# Mutating a minibinder against a bacterial HPt domain-containing protein

The binder covers a largely helical face of its target, a bacterial HPt domain-containing protein. Alanines, isoleucines, leucines and methionines form a greasy patch there, bordered by polar and charged side chains. The starting design, an 88-residue minibinder, lays its second helix along the patch and its first along one edge.

Target sequence: MSESNSSQNKVRVFKADKQLQQKVGTGPLDEAIVERCQDVMDRNDVDFAPLAMEFLGKLENAIKDVTAEKKSKEESVHEMTNAVMQLKANASTFHYNLIGNMANIMLSFLEGIQEIDNDAIAIVNAHHQTLKAIVLKKMSGDGGPIGKQMEDELKAACKRYFAKRTK

Starting design: DEEEEEEEEELEEESQEKIKKLQALFERFVQSELESEEDEESSEEEEEKLLMVLLFLFRLIFGILFRGEEDEDEDEDEDEEDEEDEDR

Co-folded model of the target and the binder:
């Protein structure tokens, strides 16, 4: 049982085993669906960026729509929430823990707001730009101590936003 | 007694203008990182530098957004009439 997921050398070993497995795996009809899910999970470092940029694009459009007053605030919050949920769900799977943690904080924020004002837009926009940079630079992991500070800053900003409104 | 020089005007004009400028700077910074992707040497040192800049931008934006927060710089130990939330 060789467990080292070392680089490409494992591909050679796989090739020998794969001939046997390929023979077994070509039968099932459900194999294509299962294979797609497993491929996404096993290749979490490659496939995340295209998925993340898609969800970040949806988040960007929601921010633009609310700024241009093209949609109701409830519709915009729903779109933002959906996009951030997709980011969170995929980030953990692909080991982008900083993105997942930041998305989780933003989801709590979006659940708590009742309308989107300029302050909320500024928070969401800063979050969006940050995630965009992380995805574009493929910064997987949790970001270390600085990533933790970013999570704390976002969390504090969300707390202050709500504290300002419940005085 | 607090002065009611509460400057809503400071809030309306200066704060909003600074937020817009910082948002634009943030977007330009992120766009600049996109353009340097061809040179990308995604080393841990570069990742750390990027995160530091992002954190700095976070602090700038959020500091302006919530500058009415209680900065502990203003710890005034005086016998207050109101509740100064003091852990006494």
């Amino acid at each position: 049982m060789s467990e080292s997921n070392s680089s490409q050398n494992k591909v050679r070993v796989f090739k020998a085993d794969k001939q046997l497995q390929q023979k077994v795996g070509t039968g099932p009809l459900d194999e294509a669906i299962v294979e797609r899910c497993q491929d996404v999970m096993d290749r979490n470092d490659v496939d995340f960026a295209p998925l993340a940029m898609e969800f970040l694009g949806k988040l960007e459009n929601a921010i633009k729509d609310v700024t241009a007053e093209k949609k109701s605030k409830e519709e915009s919050v729903h779109e933002m929430t959906n996009a951030v949920m997709q980011l969170k769900a995929n980030a953990s799977t692909f080991h982008y823990n900083l993105i997942g943690n930041m998305a989780n904080i933003m989801l709590s924020f979006l659940e708590g707001i009742q309308e989107i004002d300029n302050d909320a837009i500024a928070i969401v926009n800063a979050h969006h730009q940050t995630l965009k940079a992380i995805v574009l630079k493929k910064m997987s992991g949790d970001g270390g101590p600085i990533g933790k500070q970013m999570e704390d800053e976002l969390k504090a900003a969300c707390k202050r936003y709500f504290a300002k409104r419940t005085k | 007694d607090e002065e009611e020089e509460e400057e809503e005007e400071e809030l309306e004009e200066e704060s909003q203008e600074k937020i817009k400028k910082l948002q634009a700077l943030f977007e330009r910074f992120v766009q600049s990182e996109l353009e340097s992707e061809e040179d990308e040497e995604s080393s841990e040192e570069e990742e750390e530098k990027l995160l530091m800049v992002l954190l700095f931008l976070f602090r700038l934006i959020f500091g302006i957004l919530f500058r009415g927060e209680e900065d502990e710089d203003e710890d005034e130990d005086e016998d207050e009439e109101d509740e100064e939330d003091e852990d006494r």

All structures here are computer models, and all binding effects are predicted from them, not measured. Residues numbered up to 88 below are the binder's, and higher numbers are the target's. Each mutant is made from the current lead, initially the starting design.

## 1. L50W, L55N and R59S

The binder's Leu50 rests on the target's Lys137 and Met139, and Leu55 on Ile146, Gln149, Met150 and Glu153. Arg59 hydrogen-bonds to Gln149 and pairs with Glu153. What verdict would you give L50W, L55N and R59S?

Result: Very unfavourable; predicted binding falls sharply, and the lead stands. The mutant cannot be placed reliably on the target. Losing a greasy side chain and a salt bridge while adding bulk could explain this.

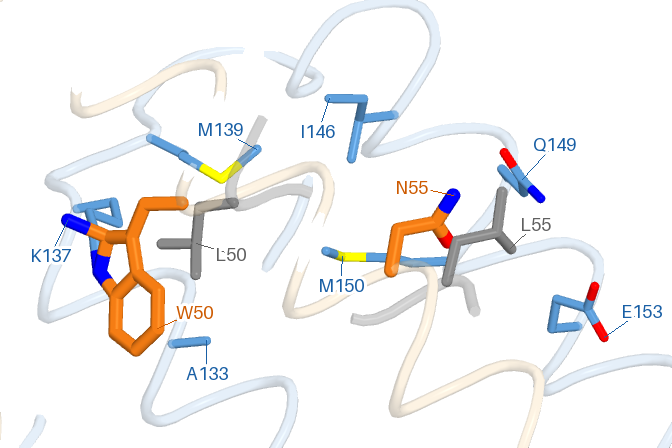
L55N and L50W near the target's Lys137, Met139, Met150 and Glu153, with old side chains gray, new ones orange and target residues blue. Here and below, any dashes link polar atoms that lie close in one sampled model; the description keeps to bonds found in a majority of the models.

## 2. E37W, L54E, F62H and F66W

Glu37 has no steady partner, while Leu54 touches Thr130, Ala133 and Met150. Phe62 and Phe66 cover the area around Ile123 and Ala157. How do E37W, L54E, F62H and F66W compare with the current lead?

Result: The mutant is predicted to underperform badly and is dropped. No dependable binding arrangement emerges. Putting charged and polar groups against hydrophobic surface is a plausible cause.

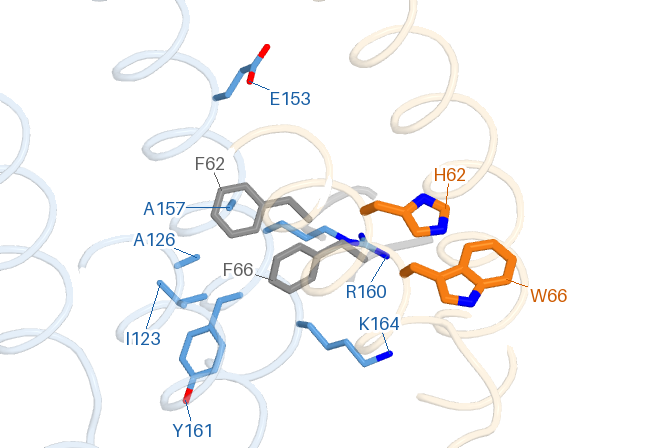
F66W and F62H near the target's Ile123, Ala157, Arg160 and Tyr161.

## 3. S42M and F58M

Ser42, in a loop, grazes Lys137. Phe58, in helix 2, contacts Met102, Ala126, Thr130 and Met150. Is the S42M, F58M mutant a poorer binder than the current lead?

Result: No, it is predicted to bind better, and both mutations carry forward. Met42 settles against Lys137, while Met58 gives up Ala126 and reaches Glu153 and Leu154. Flexible methionine may fit this patch better than a rigid ring, though either mutation could be responsible.

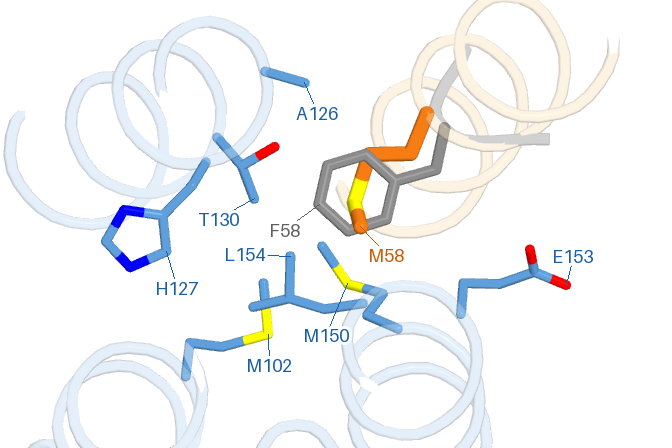
F58M near the target's Met102, Thr130, Met150 and Leu154.

## 4. L55I and E84M

Leu55 now lies against Gln149, Met150 and Glu153, and Glu84 has no lasting target contact. What is your verdict on L55I with E84M?

Result: Neutral; predicted binding is flat, so the lead stays. Ile55 keeps Gln149 and Met150 but misses Glu153, and Met84 finds no partner. Remaining hydrophobic at position 55 may be enough, even though Met58 loses some contacts.

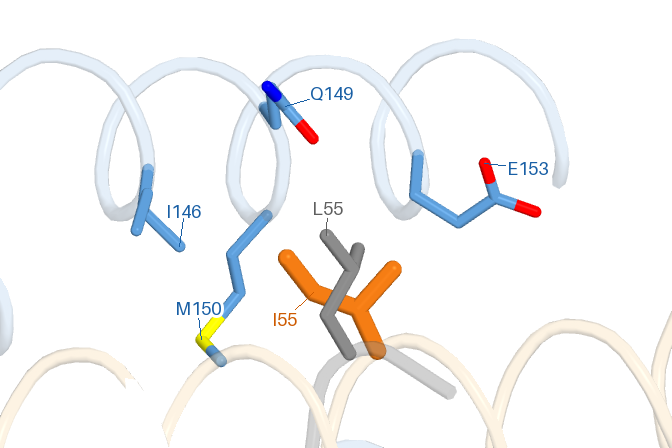
L55I near the target's Gln149, Met150 and Glu153.

## 5. L51M and E70D

Leu51 nestles among Ile134, Met139, Gly143, Ile146 and Met150, whereas Glu70 only brushes Arg160. How does the mutant with L51M and E70D measure up?

Result: It probably matches the current lead and is not kept. Met51 trades Ile134 for Leu98, and Asp70 loses touch with the target. Methionine seems to fill this pocket about as well as leucine.

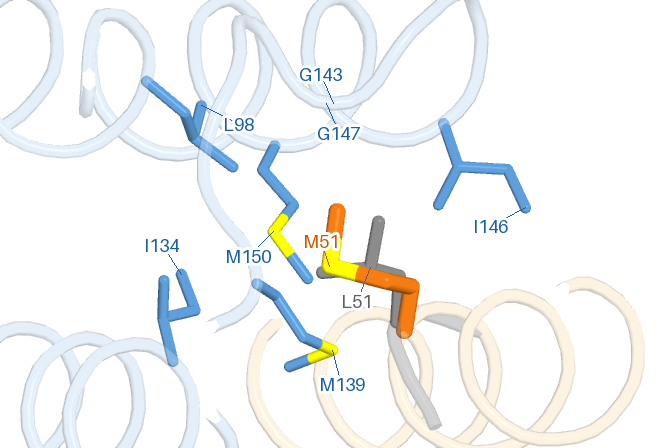
L51M near the target's Leu98, Ile134, Met139 and Ile146.

## 6. L34V, E47R and L57Y

Leu34 touches Leu136, Glu47 leans on Met139, and Leu57 has no regular partner. Do L34V, E47R and L57Y make a poorer binder?

Result: No, a better one is predicted, and all three mutations enter the lead. Val34 keeps Leu136, Arg47 hydrogen-bonds to the backbone of Lys138 and Ser140, and Tyr57 hydrogen-bonds to Gln129. The binder's Gln23 and Glu37 also engage Gln129 and Lys137, respectively. These polar links may secure the edge of the patch, with arginine well suited to reaching backbone carbonyls.

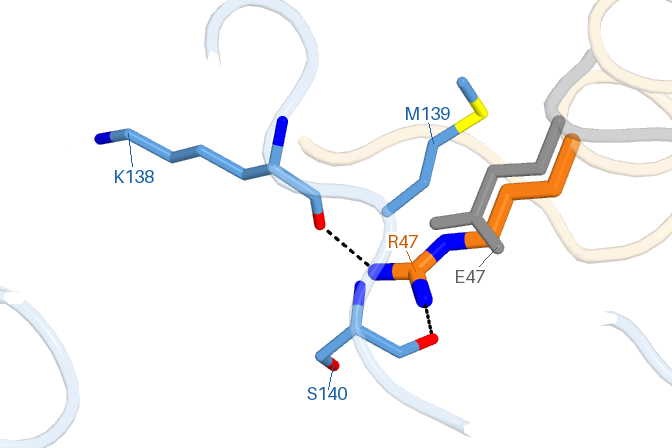
E47R near the target's Lys138, Met139 and Ser140.

## 7. Q23H, E33D, M42E and R47N

Gln23 and Glu33 make backbone hydrogen bonds with Gln129 and Lys137, respectively. Met42 covers Lys137 and Met139, and Arg47 bonds to the neighbouring loop backbone. What verdict do Q23H, E33D, M42E and R47N earn?

Result: Strongly unfavourable; predicted binding drops steeply, and the mutant is discarded. His23 gains a hydrogen bond to Asn125 and Asp33 pairs with Lys137, but Glu42 scarcely reaches the target and Asn47 loses the backbone bonds. A looser hold on the target's loop probably outweighs the gains.

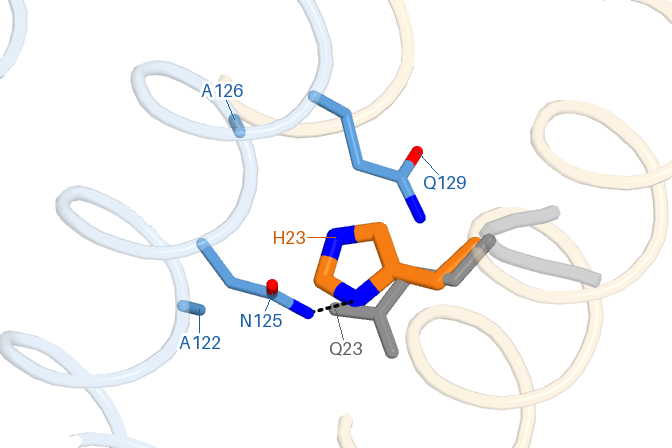
Q23H near the target's Asn125 and Gln129.

## 8. L54D and E69R

Leu54 sits against Thr130, Ala133, Ile134 and Met150, while Glu69 skims Arg160. How do L54D and E69R fare against the current lead?

Result: They are predicted to fall far short, leaving the lead unchanged. The binder shifts, Asp54 swaps its packing for a salt bridge to Lys137, and Arg69 just brushes Lys164. As with L54E, a charge on this greasy surface is the likely problem.

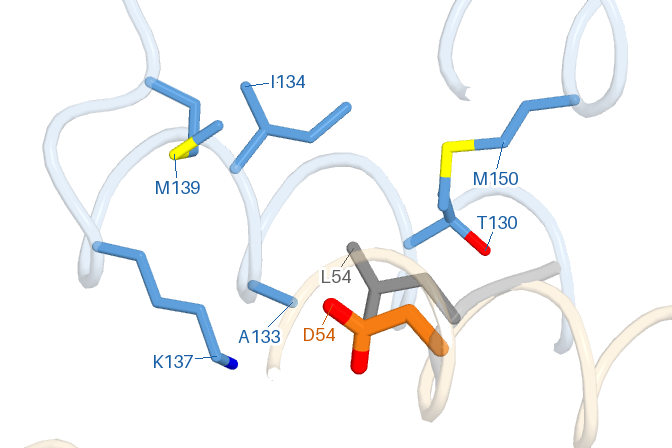
L54D near the target's Ala133, Ile134, Lys137 and Met150.

## 9. L65M and F66D

Near the end of helix 2, Leu65 meets Asp119 and Ala122, and Phe66 meets Ala157, Arg160, Tyr161 and Lys164. Is the L65M, F66D mutant a poorer binder?

Result: No, it is predicted to be equivalent, and the lead remains. Met65 extends to Ile123, while Asp66 sheds most of the ring's contacts but pairs with Arg160. An acid may be tolerable here because basic target residues lie close by.

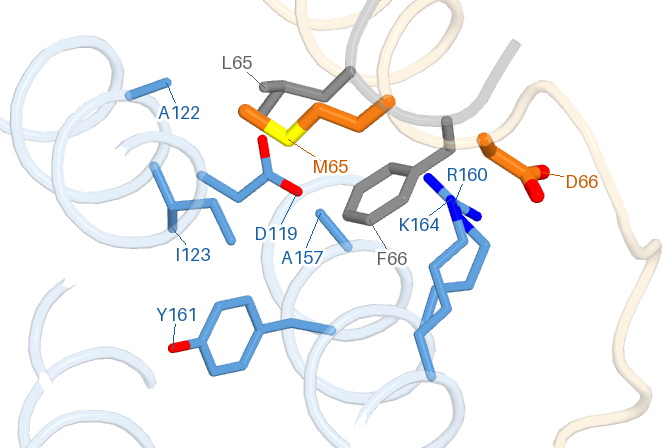
L65M and F66D near the target's Asp119, Ile123, Ala157 and Arg160.

## 10. F26M and V30L

In helix 1, Phe26 touches Gln129 and Val30 touches Ala133. What verdict would you give F26M with V30L?

Result: Neutral; predicted binding holds level, and neither is adopted. Met26 retains Gln129, and Leu30 spreads onto Gln129 and Lys132, but Glu37 loses its salt bridge. This edge apparently accepts more than one hydrophobic shape.

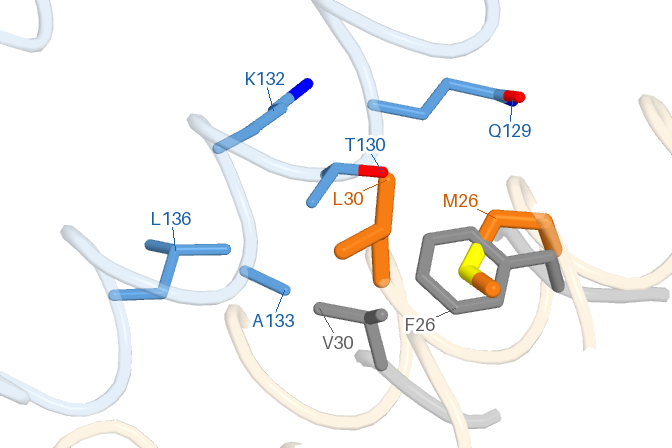
V30L and F26M near the target's Gln129, Lys132 and Ala133.

## 11. F26S, L51Y and M58V

Phe26 lies on Gln129, and Leu51 on Met139, Gly143 and Ile146. Met58 reaches Met102, Thr130, Met150 and Leu154. How do F26S, L51Y and M58V compare with the current lead?

Result: The mutant is expected to do much worse and is set aside. Tyr51 adds contacts, including a hydrogen bond to Met139's backbone, but Ser26 lets go of the target and Val58 touches only Glu153. The shorter side chains probably leave gaps that tyrosine cannot offset.

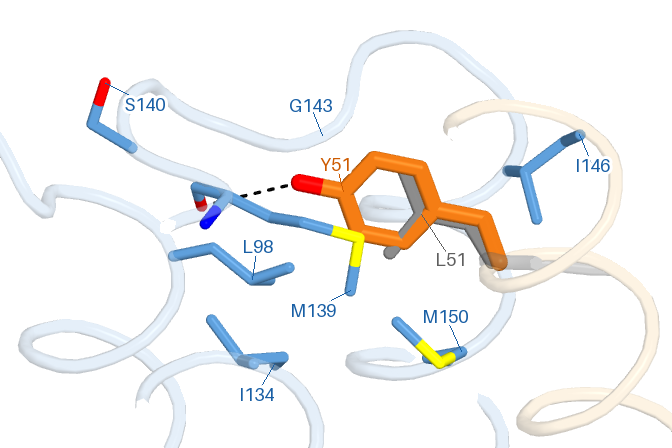
L51Y near the target's Leu98, Met139, Ile146 and Met150.

## 12. F26R, M42Y, L51I and L65N

Phe26 contacts Gln129, Met42 and Leu51 both meet Met139, and Leu65 rests on Asp119 and Ala122. Do F26R, M42Y, L51I and L65N give a poorer binder?

Result: Yes, far poorer in the prediction, so the lead holds. The bound position is too uncertain to read contacts from. Making positions 26 and 65 polar may contribute, but no single mutation can be blamed.

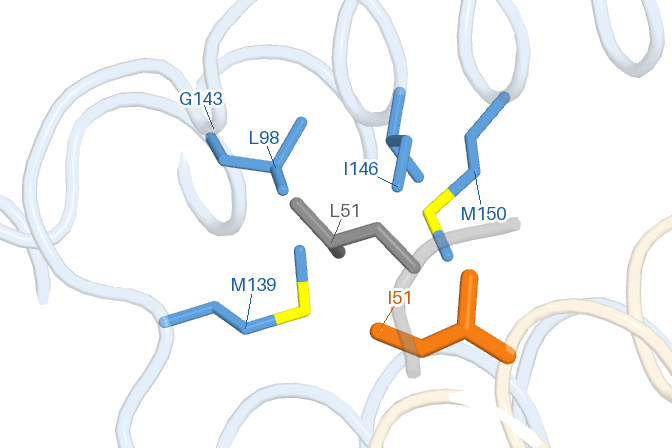
L51I near the target's Met139, Gly143 and Ile146.

## 13. M42I, E69F, D73P and D85H

Among the binder's loop residues, Met42 covers Lys137 and Met139, Glu69 grazes Arg160, Asp73 grazes Ala163, and Asp85 has no steady partner. What is your verdict on M42I, E69F, D73P and D85H?

Result: Neutral; predicted binding hardly moves, and none is kept. Ile42 retains Met139, Phe69 lies on Ala163 and Lys164, and Pro73 and His85 stay unengaged. Extra packing at this fringe seems to add little.

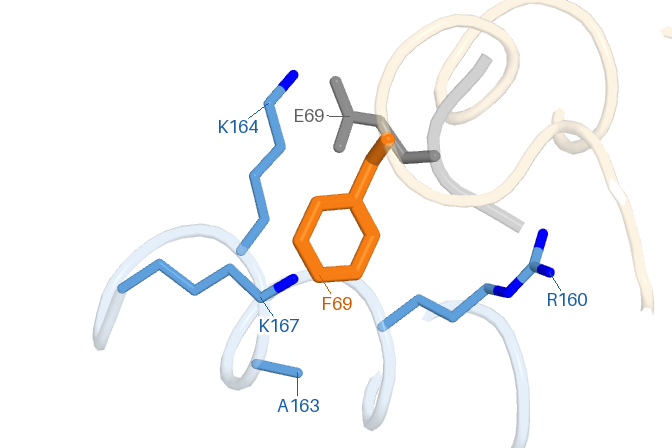
E69F near the target's Arg160, Ala163 and Lys164.

## 14. M42H, E48P, L65F and E69D

Met42 contacts Lys137 and Met139, and Glu48 contacts Ile146. Leu65 meets Asp119 and Ala122, while Glu69 skims Arg160. How do M42H, E48P, L65F and E69D perform against the current lead?

Result: The mutant probably underperforms and is dropped. Phe65 adds Ile123, but His42 disengages, and Pro48 and Asp69 only brush the target. Lost packing, and a proline that may disturb helix 2, are plausible reasons.

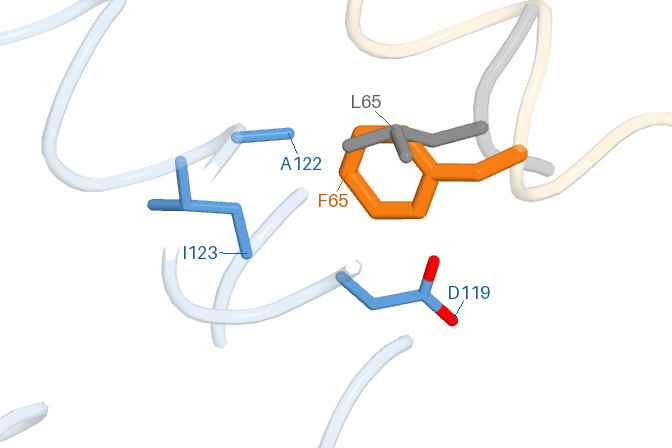
L65F near the target's Asp119, Ala122 and Ile123.

## 15. E37Y and L54W

Glu37 forms a salt bridge with Lys137, and Leu54 fits against Thr130, Ala133, Ile134 and Met150. Is the E37Y, L54W mutant a poorer binder?

Result: Yes, it is predicted to be much poorer, and the lead stays. Tyr37 finds no partner, while Trp54 leaves Thr130 and Met150 for Lys137 and Met139. Tryptophan may be too large for leucine's spot, though the lost salt bridge could also matter.

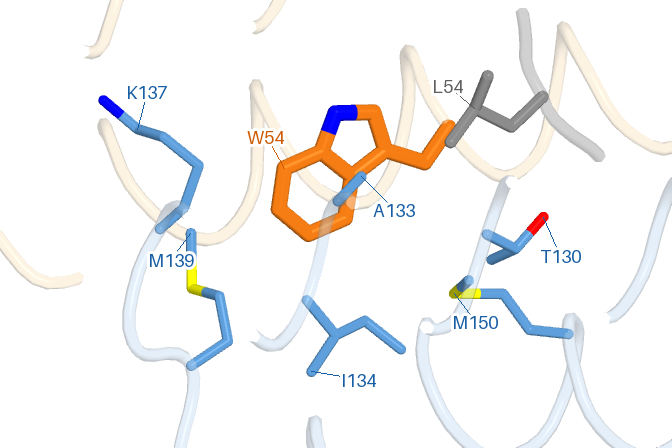
L54W near the target's Thr130, Ile134, Met139 and Met150.

## 16. Q23N, E33S, L50F and L65V

Gln23 and Glu33 make backbone hydrogen bonds with Gln129 and Lys137, respectively. Leu50 touches Lys137 and Met139, and Leu65 touches Asp119 and Ala122. What verdict would you give Q23N, E33S, L50F and L65V?

Result: Favourable; predicted binding goes up, and all four carry forward. Phe50 extends to Ala133, and Ser33 adds a hydrogen bond to Lys137. Asn23 merely grazes Asn125 and Val65 keeps only Asp119, while the binder's Glu12 and Glu27 gain hydrogen bonds. Phenylalanine may fill its site better, although the earlier L50W mutant cautions against assuming that any large ring will do.

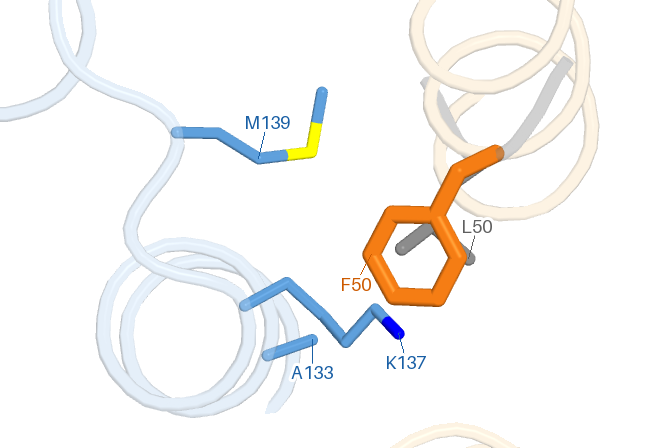
L50F near the target's Ala133, Lys137 and Met139.

## 17. S33A, E69A and E72A

Ser33 hydrogen-bonds to Lys137, Glu69 now pairs with Lys164, and Glu72 has no lasting contact. How do S33A, E69A and E72A compare with the current lead?

Result: The mutant probably matches it and is not adopted. Ala33 preserves the backbone hydrogen bond, Ala69 loses the salt bridge, and Ala72 stays unengaged. The lost side-chain bonds seem dispensable, perhaps because water competes for them.

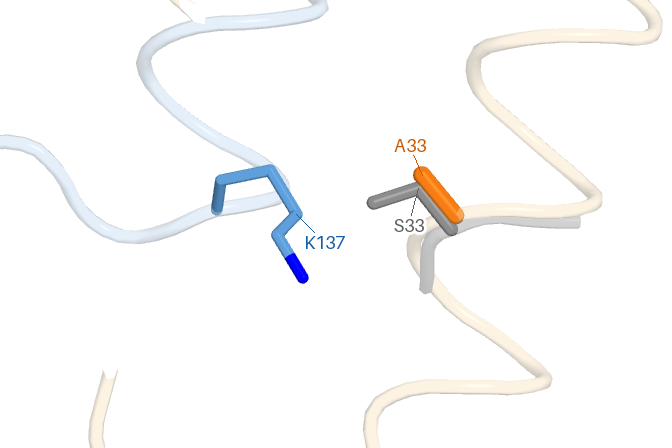
S33A beside the target's Lys137.

## What does this target want from a binder?

The best design is mutant 16, which also inherits the mutations of mutants 3 and 6. It is predicted to bind far better than the starting design, with a confidently modelled interface.

Final design: DEEEEEEEEELEEESQEKIKKLNALFERFVQSSVESEEDEEMSEEEREKFLMVLLFYMRLIFGIVFRGEEDEDEDEDEDEEDEEDEDR

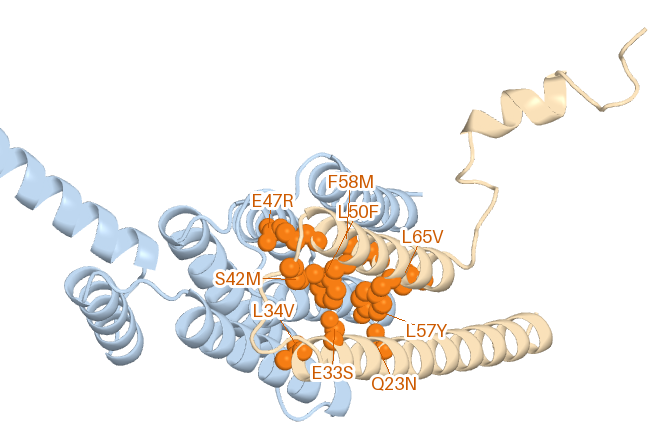
The final complex, with the target pale blue, the binder pale orange and side chains that differ from the start as orange spheres.

The predictions favour a hydrophobic stripe along the binder's second helix: phenylalanine at 50 and 62, leucine or methionine at 51, leucine at 54, leucine or isoleucine at 55, and methionine at 58. These cover the target's Ile123, Ala133, Ile134, Met139, Ile146, Met150 and Leu154. Hydrophobic side chains at binder positions 26, 30 and 42 support the edge.

Around that stripe, the favoured design places Arg47 against the target's loop backbone, Tyr57 beside Gln129 and Arg59 opposite Glu153. Binder positions 33, 66 and 69 appear more forgiving.

Because mutations came in groups, individual roles remain inferences. Still, the predictions argue against charge or great bulk at 54, a short side chain at 58, polar replacements at 26 and 42, and proline within helix 2. New hydrogen bonds and salt bridges do not appear to make up for lost packing in the core.